# Editing an antibody Fv against an archaeal Trm112 family protein

Target, a Trm112 family protein from Archaea: MREGFRIKRKLMDILACPIDKYYPLELHVFEEKEEIVEGLIVCPKCLRWYPIRDEIPEMLPDELREEKDDLPFLEKWKDRIPKKILLEGKPFNLRKKAET

Starting Fv, with heavy (H:) and light (L:) chains each numbered sequentially and target residues left unprefixed: VH: EVQLVQSGGGLVKPGGSLRLSCAASGIEYGGFHESWVRQAPGKGLEWVSVIYLDGETNYADSVKGRFTISRDNSKNTLYLQMNSLRAEDTAVYYCARSPGMLDILSLLEYWGQGTLVTVSS VL: DIQMTQSPSSLSASVGDRVTITCRASQSIKFLVNWYQQKPGKAPKLLIYAADYLASGVPSRFSGSGSETEFTLTISSLHPDDFATYYCQQGGDYDPPTFGQGTKVEIK

This is the structural model for those sequences.
């Protein structure tokens, strides 16, 4: 069971990119009940994105991000994720998935 | 299960040095700022130092120049090097981890069990 | 530095009582306050973050409220496990985090 903090809309006023410290960040909610269950937090400055999975934001540095976890998340929510992130997001994006 | 297991500490004379360690398990080193907080006997909590995700550090004025925070990501371990120790540094020292995204809130989400440092002649 | 002043410093209460602890900040800190519980010989444990959000696994009898300079931790019905010392802590934008002096809740 993963521990962590839950994202609340009030907290968006103070959330900063853990990499470049830019704020405010952008919140995209994909599924919400009492809490935000699935979503995406985007730094508009560096275009890094951070998934919210099962209510918990995953705020890992690039070196700990894994393509095998990140790309399926982008595919699952691609109809809800801003096109700029799908094409230019960091550390991983979908631009180069169309290879043989 | 997240665990922060501390070691180091003990009795030291004024002017001496100690190095505290805080080893984490059940959690990755990434995504957190790492801090030291101390509590003098019978007193409240006092923030001591932080190392941010990008490696920048900050210190309470009372320890600046004498204490050095550092980490070894390959061992998932945080350190506090304490030099020129004074009697007023006597305290239980806790390590703690803060979500990097909540830097402004300075949320101390996970805590170690504490390590006693006694500075006495 | 932002000073955090708790009241009361200690209190005696019985199981089932409603307990209220107040924390005042020396200047406005919006909602940037956290609350911790500490039992003797143990590390602090996070209870409330950002003034009014419960940390994971914290019983719903705990609640937080307030903003700007005045904040309250409430235990709606005191349990035997709740006898401890409680600390508020501010996370200022430009200041080092500071803690209130603590409120010891003792069994009557």
């Amino acid at each position: 069971m993963r521990e962590g903090f839950r994202i609340k809309r009030k907290l968006m006023d103070i959330l900063a990119c853990p990499i470049d410290k830019y704020y405010p960040l952008e919140l995209h909610v994909f599924e919400e009940k009492e809490e935000i269950v699935e979503g995406l937090i985007v730094c508009p400055k560096c275009l890094r994105w951070y998934p919210i999975r099962d209510e918990i934001p995953e705020m890992l540095p690039d070196e700990l991000r894994e393509e095998k976890d990140d790309l399926p998340f982008l595919e699952k929510w691609k109809d809800r994720i801003p096109k700029k992130i799908l094409l230019e997001g960091k550390p991983f994006n979908l631009r180069k998935k169309a290879e043989t | 299960e997240v665990q922060l297991v501390q070691s180091g500490g003990g009795l030291v004379k004024p002017g001496g040095s100690l190095r505290l360690s805080c080893a984490a398990s059940g959690i990755e080193y990434g995504g957190f700022h790492e801090s030291w907080v101390r509590q003098a006997p019978g007193k409240g909590l006092e923030w001591v130092s932080v190392i941010y995700l990008d490696g920048e550090t900050n210190y309470a004025d009372s320890v600046k120049g004498r204490f050095t925070i550092s980490r070894d990501n390959s061992k998932n371990t945080l350190y506090l090097q304490m030099n020129s120790l004074r009697a007023e540094d006597t305290a239980v020292y806790y390590c703690a981890r803060s979500p990097g995204m909540l830097d402004i809130l300075s949320l101390l989400e996970y805590w170690g069990q504490g390590t006693l440092v006694t500075v006495s002649s | 530095d932002i000073q955090m002043t708790q009241s009361p410093s200690s209190l005696s209460a019985s199981v089932g009582d409603r307990v209220t602890i107040t924390c005042r900040a020396s200047q406005s800190i919006k909602f940037l306050v956290n609350w911790y519980q500490q039992k003797p010989g143990k590390a602090p444990k996070l209870l409330i973050y950002a003034a009014d959000y419960l940390a994971s696994g914290v019983p719903s009898r705990f609640s937080g409220s307030g903003s700007e300079t005045e904040f309250t931790l409430t235990i709606s019905s005191l349990h035997p496990d709740d006898f401890a010392t409680y600390y508020c802590q501010q996370g200022g934008d430009y200041d080092p985090p500071t803690f209130g002096q603590g409120t010891k809740v003792e069994i009557k």

All structures and outcomes here were computed, and none comes from a binding measurement.

## Trial 1: H:D103R

H:D103, in CDR-H3, had no stable contact with the target. Replacing it with arginine was predicted to strengthen binding. The new residue lay against I14, A16 and Y23 and hydrogen-bonded to the backbone of D13, while its own backbone bonded to that of I14. Arginine's long, flexible side chain probably reached a surface that aspartate could not. The edit was carried into the parent sequence.

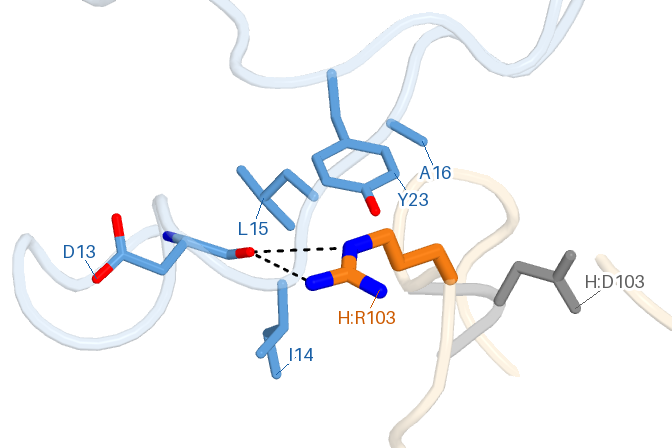
H:D103R beside D13, I14, A16 and Y23, with the old side chain gray, the new one orange and target residues blue. Only one of the repeated predictions is pictured each time, with dashes for its possible hydrogen bonds; some don't hold up in repeat predictions, and the text doesn't count them.

## Trial 2: H:L102F

H:L102, also in CDR-H3, rested against the hydrophobic F5, I14 and L15. Phenylalanine came out behind in the prediction and was not kept. It retained I14 and L15 but lost F5, and H:E109 lost a hydrogen bond to the F5 backbone. A rigid ring may have fitted this space less well than branched leucine.

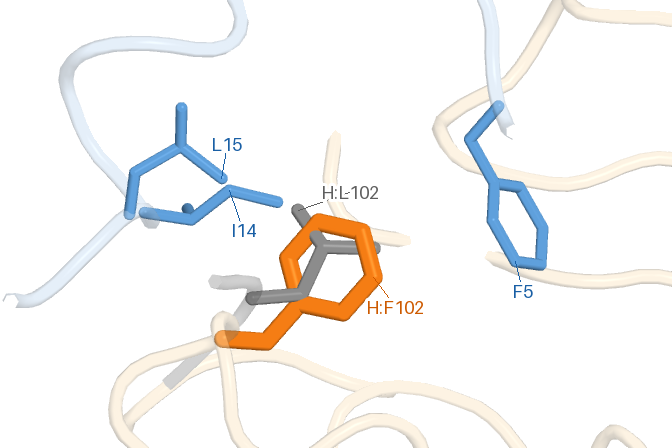
H:L102F with F5, I14 and L15.

## Trial 3: H:L102F + L:Y53F

H:L102 again started against F5, I14 and L15, while L:Y53, in CDR-L2, lay along K8, K10 and L11. The pair was predicted to be harmful and was dropped. Both phenylalanines kept their predecessors' partners, so losing contact with F5 could not be the whole explanation for trial 2. The H:E109 hydrogen bond vanished again, suggesting that H:L102F disturbed its surroundings.

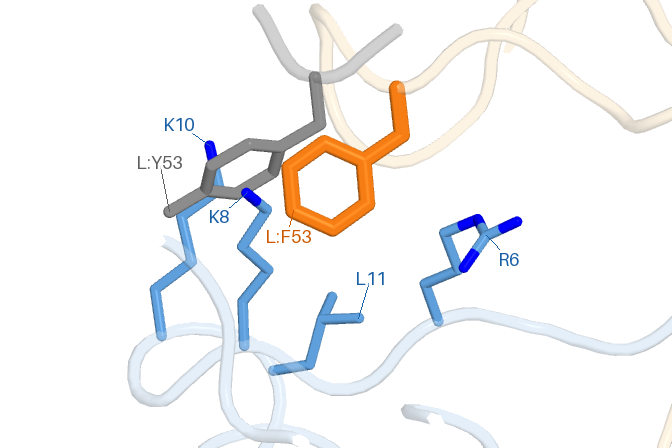
L:Y53F with R6, K8, K10 and L11.

## Trial 4: H:H33Y + L:A55Y

Neither H:H33 in CDR-H1 nor L:A55 in CDR-L2 touched the target consistently. With both changed to tyrosine, the design came out ahead in the prediction, and both edits joined the parent sequence.

L:Y55 reached G4 and F5, while H:Y33 found no lasting partner. Elsewhere H:P99 gained M59 and H:M101 gained L25, but H:R103 lost its bonds to D13 and I14 and sat near the like-charged K21. Covering the target's N-terminal loop with a ring was a plausible benefit, although neither edit was tested alone.

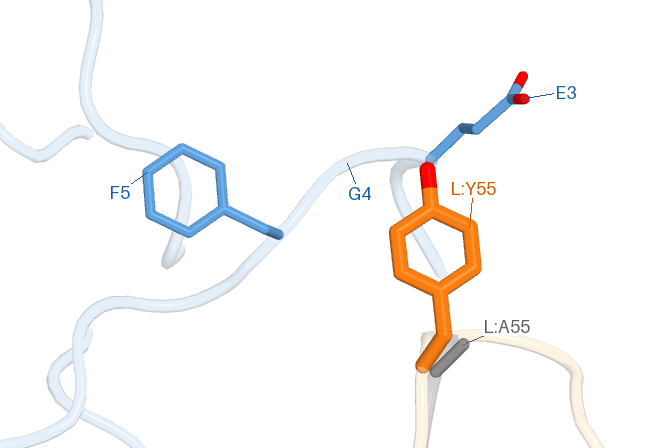
L:A55Y with E3, G4 and F5.

## Trial 5: H:M101F + L:F31Y + L:Y53F

H:M101, in CDR-H3, sat among P18, L25, I41, Y50 and M59, with its backbone hydrogen-bonded to that of A16. L:F31, in CDR-L1, touched K10 and I14, and L:Y53 now touched K8 and K10. Together the edits were predicted to be helpful, and all three were carried forward.

H:F101 kept the methionine's contacts and added I7, L15 and P57, apparently filling a hydrophobic pocket more completely. L:Y31 lay against L11 and I14 and formed a hydrogen bond with D13, as its added hydroxyl would allow. L:F53 covered K8, K10 and L11. The gain could not be assigned to any one edit.

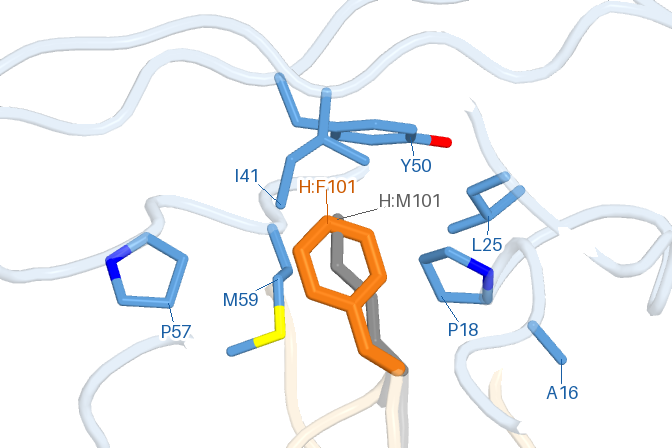
H:M101F among A16, P18, L25, I41, Y50, P57 and M59.

## Trial 6: H:G100V

H:G100, in CDR-H3, only grazed A16, P18 and M59. Valine was predicted to weaken binding greatly, so the glycine stayed. The complex could not be modelled reliably, leaving no new contacts to interpret. Glycine takes little room and permits backbone angles that valine resists, and either property could have mattered next to H:F101.

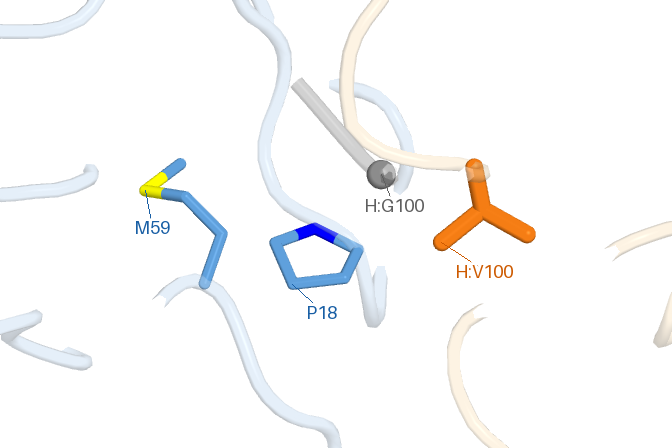
H:G100V with P18 and M59.

## Trial 7: H:L102F + L:Y94N

In the current parent sequence H:L102 touched F5 and L15, while L:Y94, in CDR-L3, had no regular target partner. This design came out far behind in the prediction and was discarded.

H:F102 added I14, L:N94 stayed off the target, and H:R103 regained its bonds to D13 and I14. However, H:L53 left P18, H:P99 left M59, and the salt bridge between H:E56 and K21 broke. The ring may have gained local contact at the expense of the wider heavy-chain fit, though an indirect effect of L:Y94N remained possible.

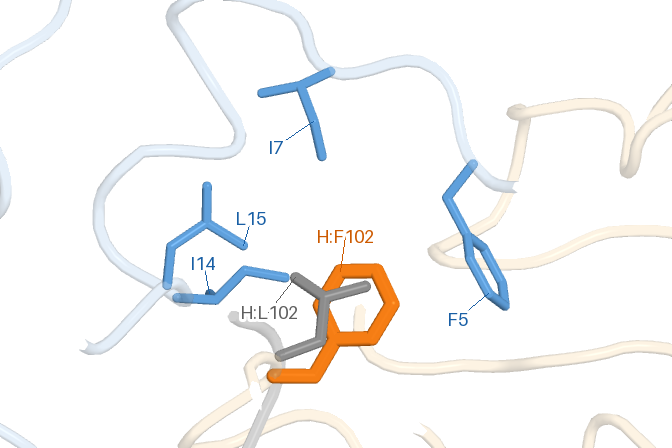
H:L102F with F5, I7, I14 and L15.

## Trial 8: H:E109D

H:E109, in CDR-H3, hydrogen-bonded to the backbone of F5. The prediction put aspartate behind, and the parent sequence was unchanged. H:D109 made no persistent contact, and L:Y55 lost G4, L:Y31 lost I14 and H:P99 lost M59. Aspartate has the same charge but is one methylene shorter, so reach was probably what mattered.

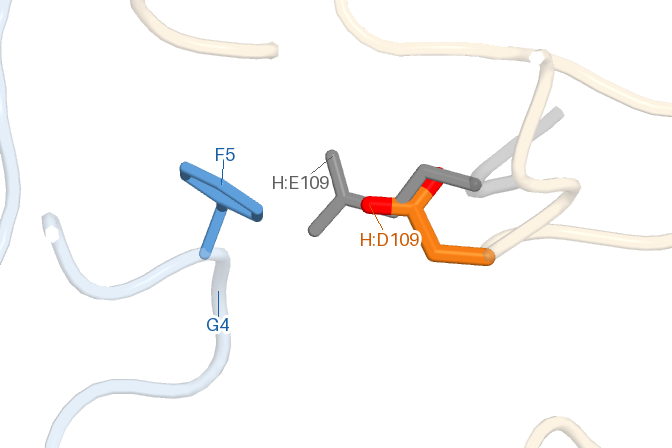
H:E109D with G4 and F5.

## Trial 9: H:G100V + H:F101I + H:L102F

These edits covered consecutive CDR-H3 residues: H:G100 skimming A16, P18 and M59, H:F101 in its pocket, and H:L102 against F5 and L15. They were predicted to be very harmful and were not adopted.

The binder shifted on the target. H:V100 met P18 and H:F102 added L11 and I14, but H:I101 held only L15, M59 and the backbone bond to A16. The H:L53, H:E56 and H:P99 contacts lost in trial 7 disappeared again. An underfilled pocket with bulkier residues on either side was a likely cause.

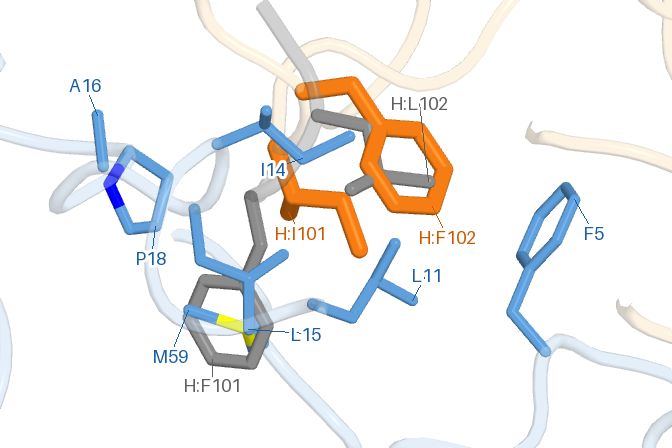
H:F101I + H:L102F with F5, L11, I14, L15, A16, P18 and M59.

## Trial 10: H:G31F + H:Y52F + H:G100V

H:G31, in CDR-H1, brushed M59, L60 and P61, and H:G100 brushed A16, P18 and M59. H:Y52, in CDR-H2, made no stable contact. The combination was predicted to weaken binding sharply, and the parent sequence stood.

In a displaced pose, H:F31 lay against P18, I19 and P61, H:V100 touched P18, and H:F52 remained free. H:L53 lost P18, H:E56 lost K21 and H:P99 lost M59. The new side chains around P18 may have crowded out the existing contacts.

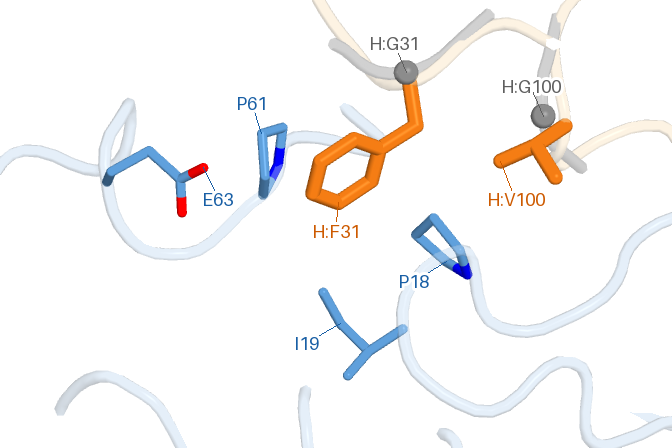
H:G31F + H:G100V with P18, I19, P61 and E63, the old binder overlaid on the new pose.

## Trial 11: H:F101I + H:L102F

H:F101 filled the pocket lined by I7, L15, P18, L25, I41, Y50, P57 and M59, and H:L102 touched F5 and L15. This pair, which moved the aromatic ring one position along, fell far behind in the prediction and was rejected. No trustworthy pose emerged. The result showed that these two edits could produce a large predicted loss without the H:G100V of trial 9.

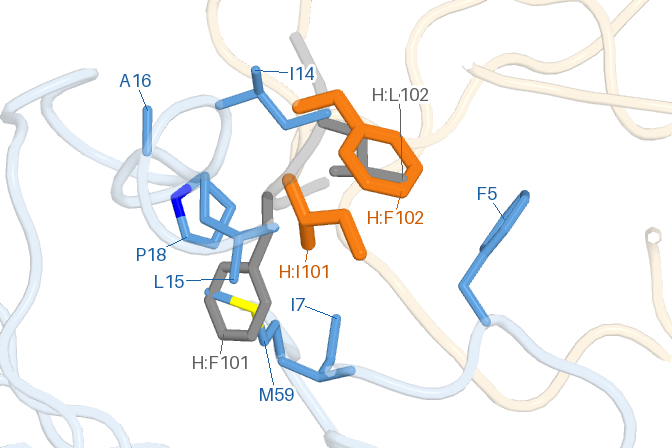
H:F101I + H:L102F with F5, I7, I14, L15, A16, P18 and M59.

## Trial 12: H:E28I + H:F101I + H:L102F

The same pocket residue and its neighbour were edited along with H:E28, a CDR-H1 residue without a lasting target contact. Binding was predicted to be much weaker, and none of the edits was kept.

H:I28 reached L64, but the binder moved and H:I101 again held only L15, M59 and the A16 bond. H:F102 spread over F5, L11, I14 and L15, while the H:L53, H:E56 and H:P99 contacts were lost once more. A hydrophobic contact at the rim apparently could not offset a poorer fit at the centre.

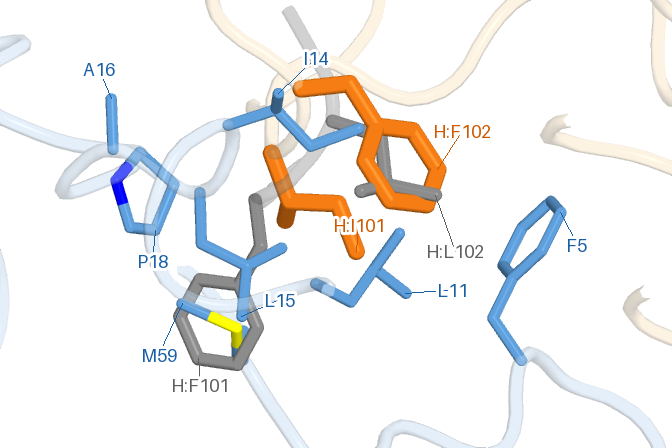
H:F101I + H:L102F beside F5, L11, I14, L15, A16, P18 and M59.

## Trial 13: H:Y29D

H:Y29, in CDR-H1, leaned on L64. Aspartate was predicted to be harmless but no better, so the parent sequence kept its tyrosine. H:D29 made only glancing contact with L64. Since a large ring could give way to a small charged group, this peripheral contact probably contributed little.

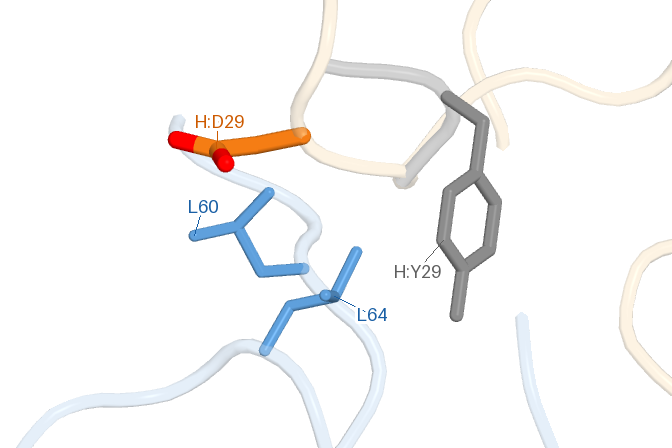
H:Y29D with L60 and L64, the old binder overlaid on the new pose.

## Trial 14: H:G31F + H:G100V + H:L102F

H:G31 lay lightly against M59, L60 and P61, H:G100 lightly against A16, P18 and M59, and H:L102 against F5 and L15. Enlarging all three was predicted to weaken binding, and the edits were set aside.

H:F31 covered P18, I19, L60 and P61, H:V100 touched P18, and H:F102 added I14. The familiar H:L53, H:E56 and H:P99 contacts were lost, again suggesting crowding. Still, the predicted loss was smaller than with H:G100V alone, so the effects were not additive. The contacts did not clearly explain why.

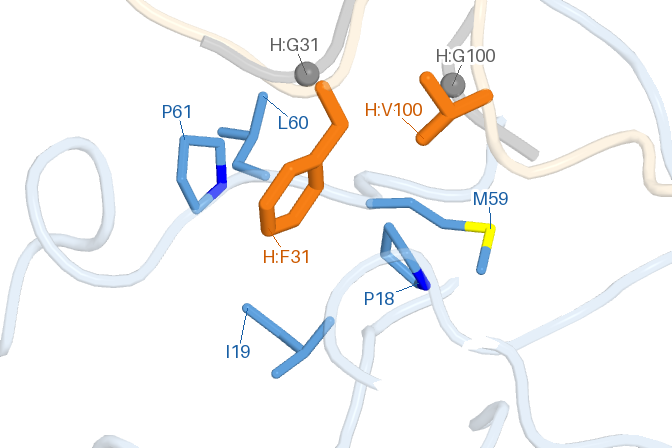
H:G31F + H:G100V with P18, I19, M59, L60 and P61, the old binder overlaid on the new pose.

## Trial 15: H:G100F

Here the glycine skimming A16, P18 and M59 became phenylalanine. The edit was predicted to be severely harmful and was not retained. As with valine alone, the modelling gave no dependable placement of the binder. That both a branched and an aromatic residue fared poorly suggested a need for glycine's small size or backbone freedom.

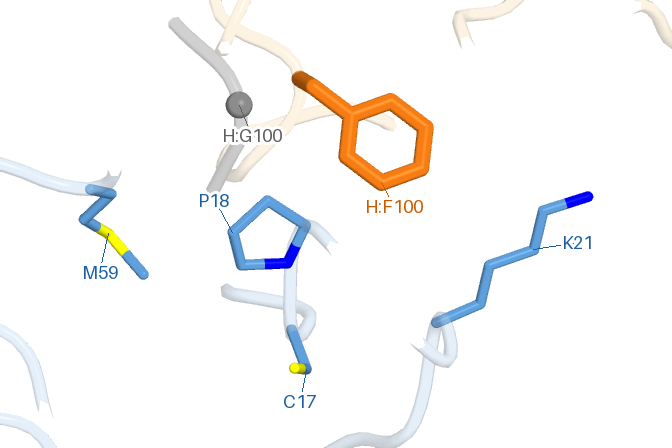
H:G100F with C17, P18, K21 and M59.

## Trial 16: H:F32Y + H:L102F + L:D95Y

H:L102 touched F5 and L15, whereas H:F32 in CDR-H1 and L:D95 in CDR-L3 had no consistent target partners. The prediction placed this design far behind the parent sequence, which was kept.

Neither tyrosine engaged the target. H:F102 added I14 and H:R103 recovered its bonds to D13 and I14, while H:L53, H:E56 and H:P99 lost P18, K21 and M59, respectively. The resemblance to trial 7 pointed to the shared H:L102F, without clearing the other edits.

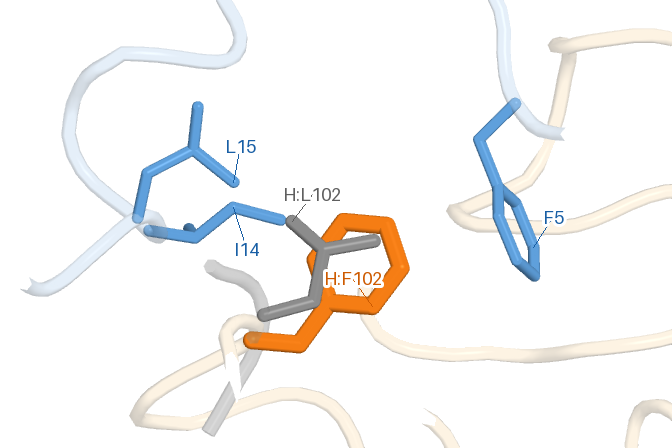
H:L102F beside F5, I14 and L15.

## Trial 17: H:E109D + L:V33L

H:E109 bonded to the F5 backbone, and L:V33, in CDR-L1, had no stable target contact. The pair was predicted to weaken binding greatly and was dropped.

H:D109 only grazed F5 and L:L33 stayed off the target. L:D52 lost its salt bridge with K10, H:Y110 lost E3 and H:P99 lost M59. The predicted loss exceeded that of H:E109D alone, so the larger leucine may have disturbed the light-chain loops from within.

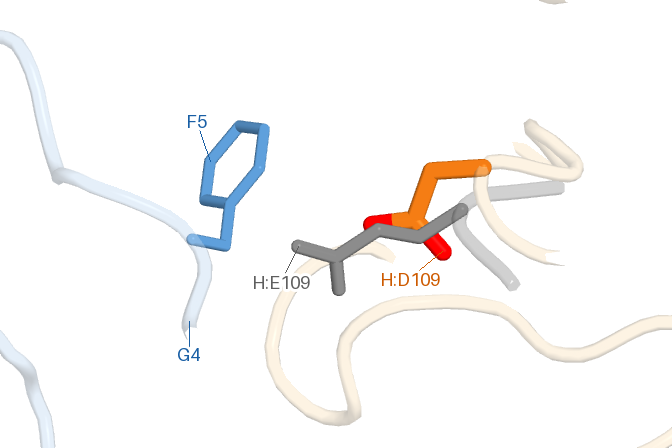
H:E109D beside G4 and F5.

## What this target wants from a binder

The best design came from trial 5 and carried H:H33Y + H:M101F + H:D103R + L:F31Y + L:Y53F + L:A55Y. It came out far ahead of the start in the prediction, with a confidently modelled interface.

Final sequence: VH: EVQLVQSGGGLVKPGGSLRLSCAASGIEYGGFYESWVRQAPGKGLEWVSVIYLDGETNYADSVKGRFTISRDNSKNTLYLQMNSLRAEDTAVYYCARSPGFLRILSLLEYWGQGTLVTVSS VL: DIQMTQSPSSLSASVGDRVTITCRASQSIKYLVNWYQQKPGKAPKLLIYAADFLYSGVPSRFSGSGSETEFTLTISSLHPDDFATYYCQQGGDYDPPTFGQGTKVEIK

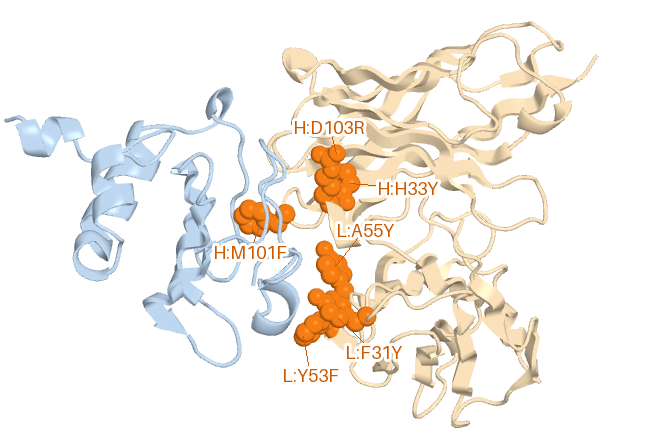
The whole final complex, with the target pale blue, the binder pale orange and side chains that differ from the start as orange spheres.

The predictions favor an interface centred on CDR-H3. H:F101 supplied an aromatic ring for the hydrophobic pocket around L15, L25, I41, Y50 and M59, along with a backbone bond to A16. It was best flanked by glycine at H:100 and leucine at H:102. Arginine did better than aspartate at H:103, although its early hydrogen bonds did not persist, and H:109 needed glutamate's length to bond to the F5 backbone.

Around that centre, the predictions favor light-chain rings along the target's N-terminal stretch: L:Y31 by L11, D13 and I14, L:F53 by K8, K10 and L11, and L:Y55 by G4. These arrived in combinations, so their separate contributions are uncertain. The best model also held salt bridges from L:D52 to K10 and from H:E56 to K21, with H:L53 against P18 and H:P99 against F5 and M59. H:29, at the rim, tolerated a very different side chain.

The predictions argue against bulk at H:100, phenylalanine at H:102 and a shorter acid at H:109. They also disfavor isoleucine at H:101, though it was only tried alongside H:L102F. New local contacts were repeatedly a poor trade when the heavy chain lost its existing fit against P18, K21 and M59.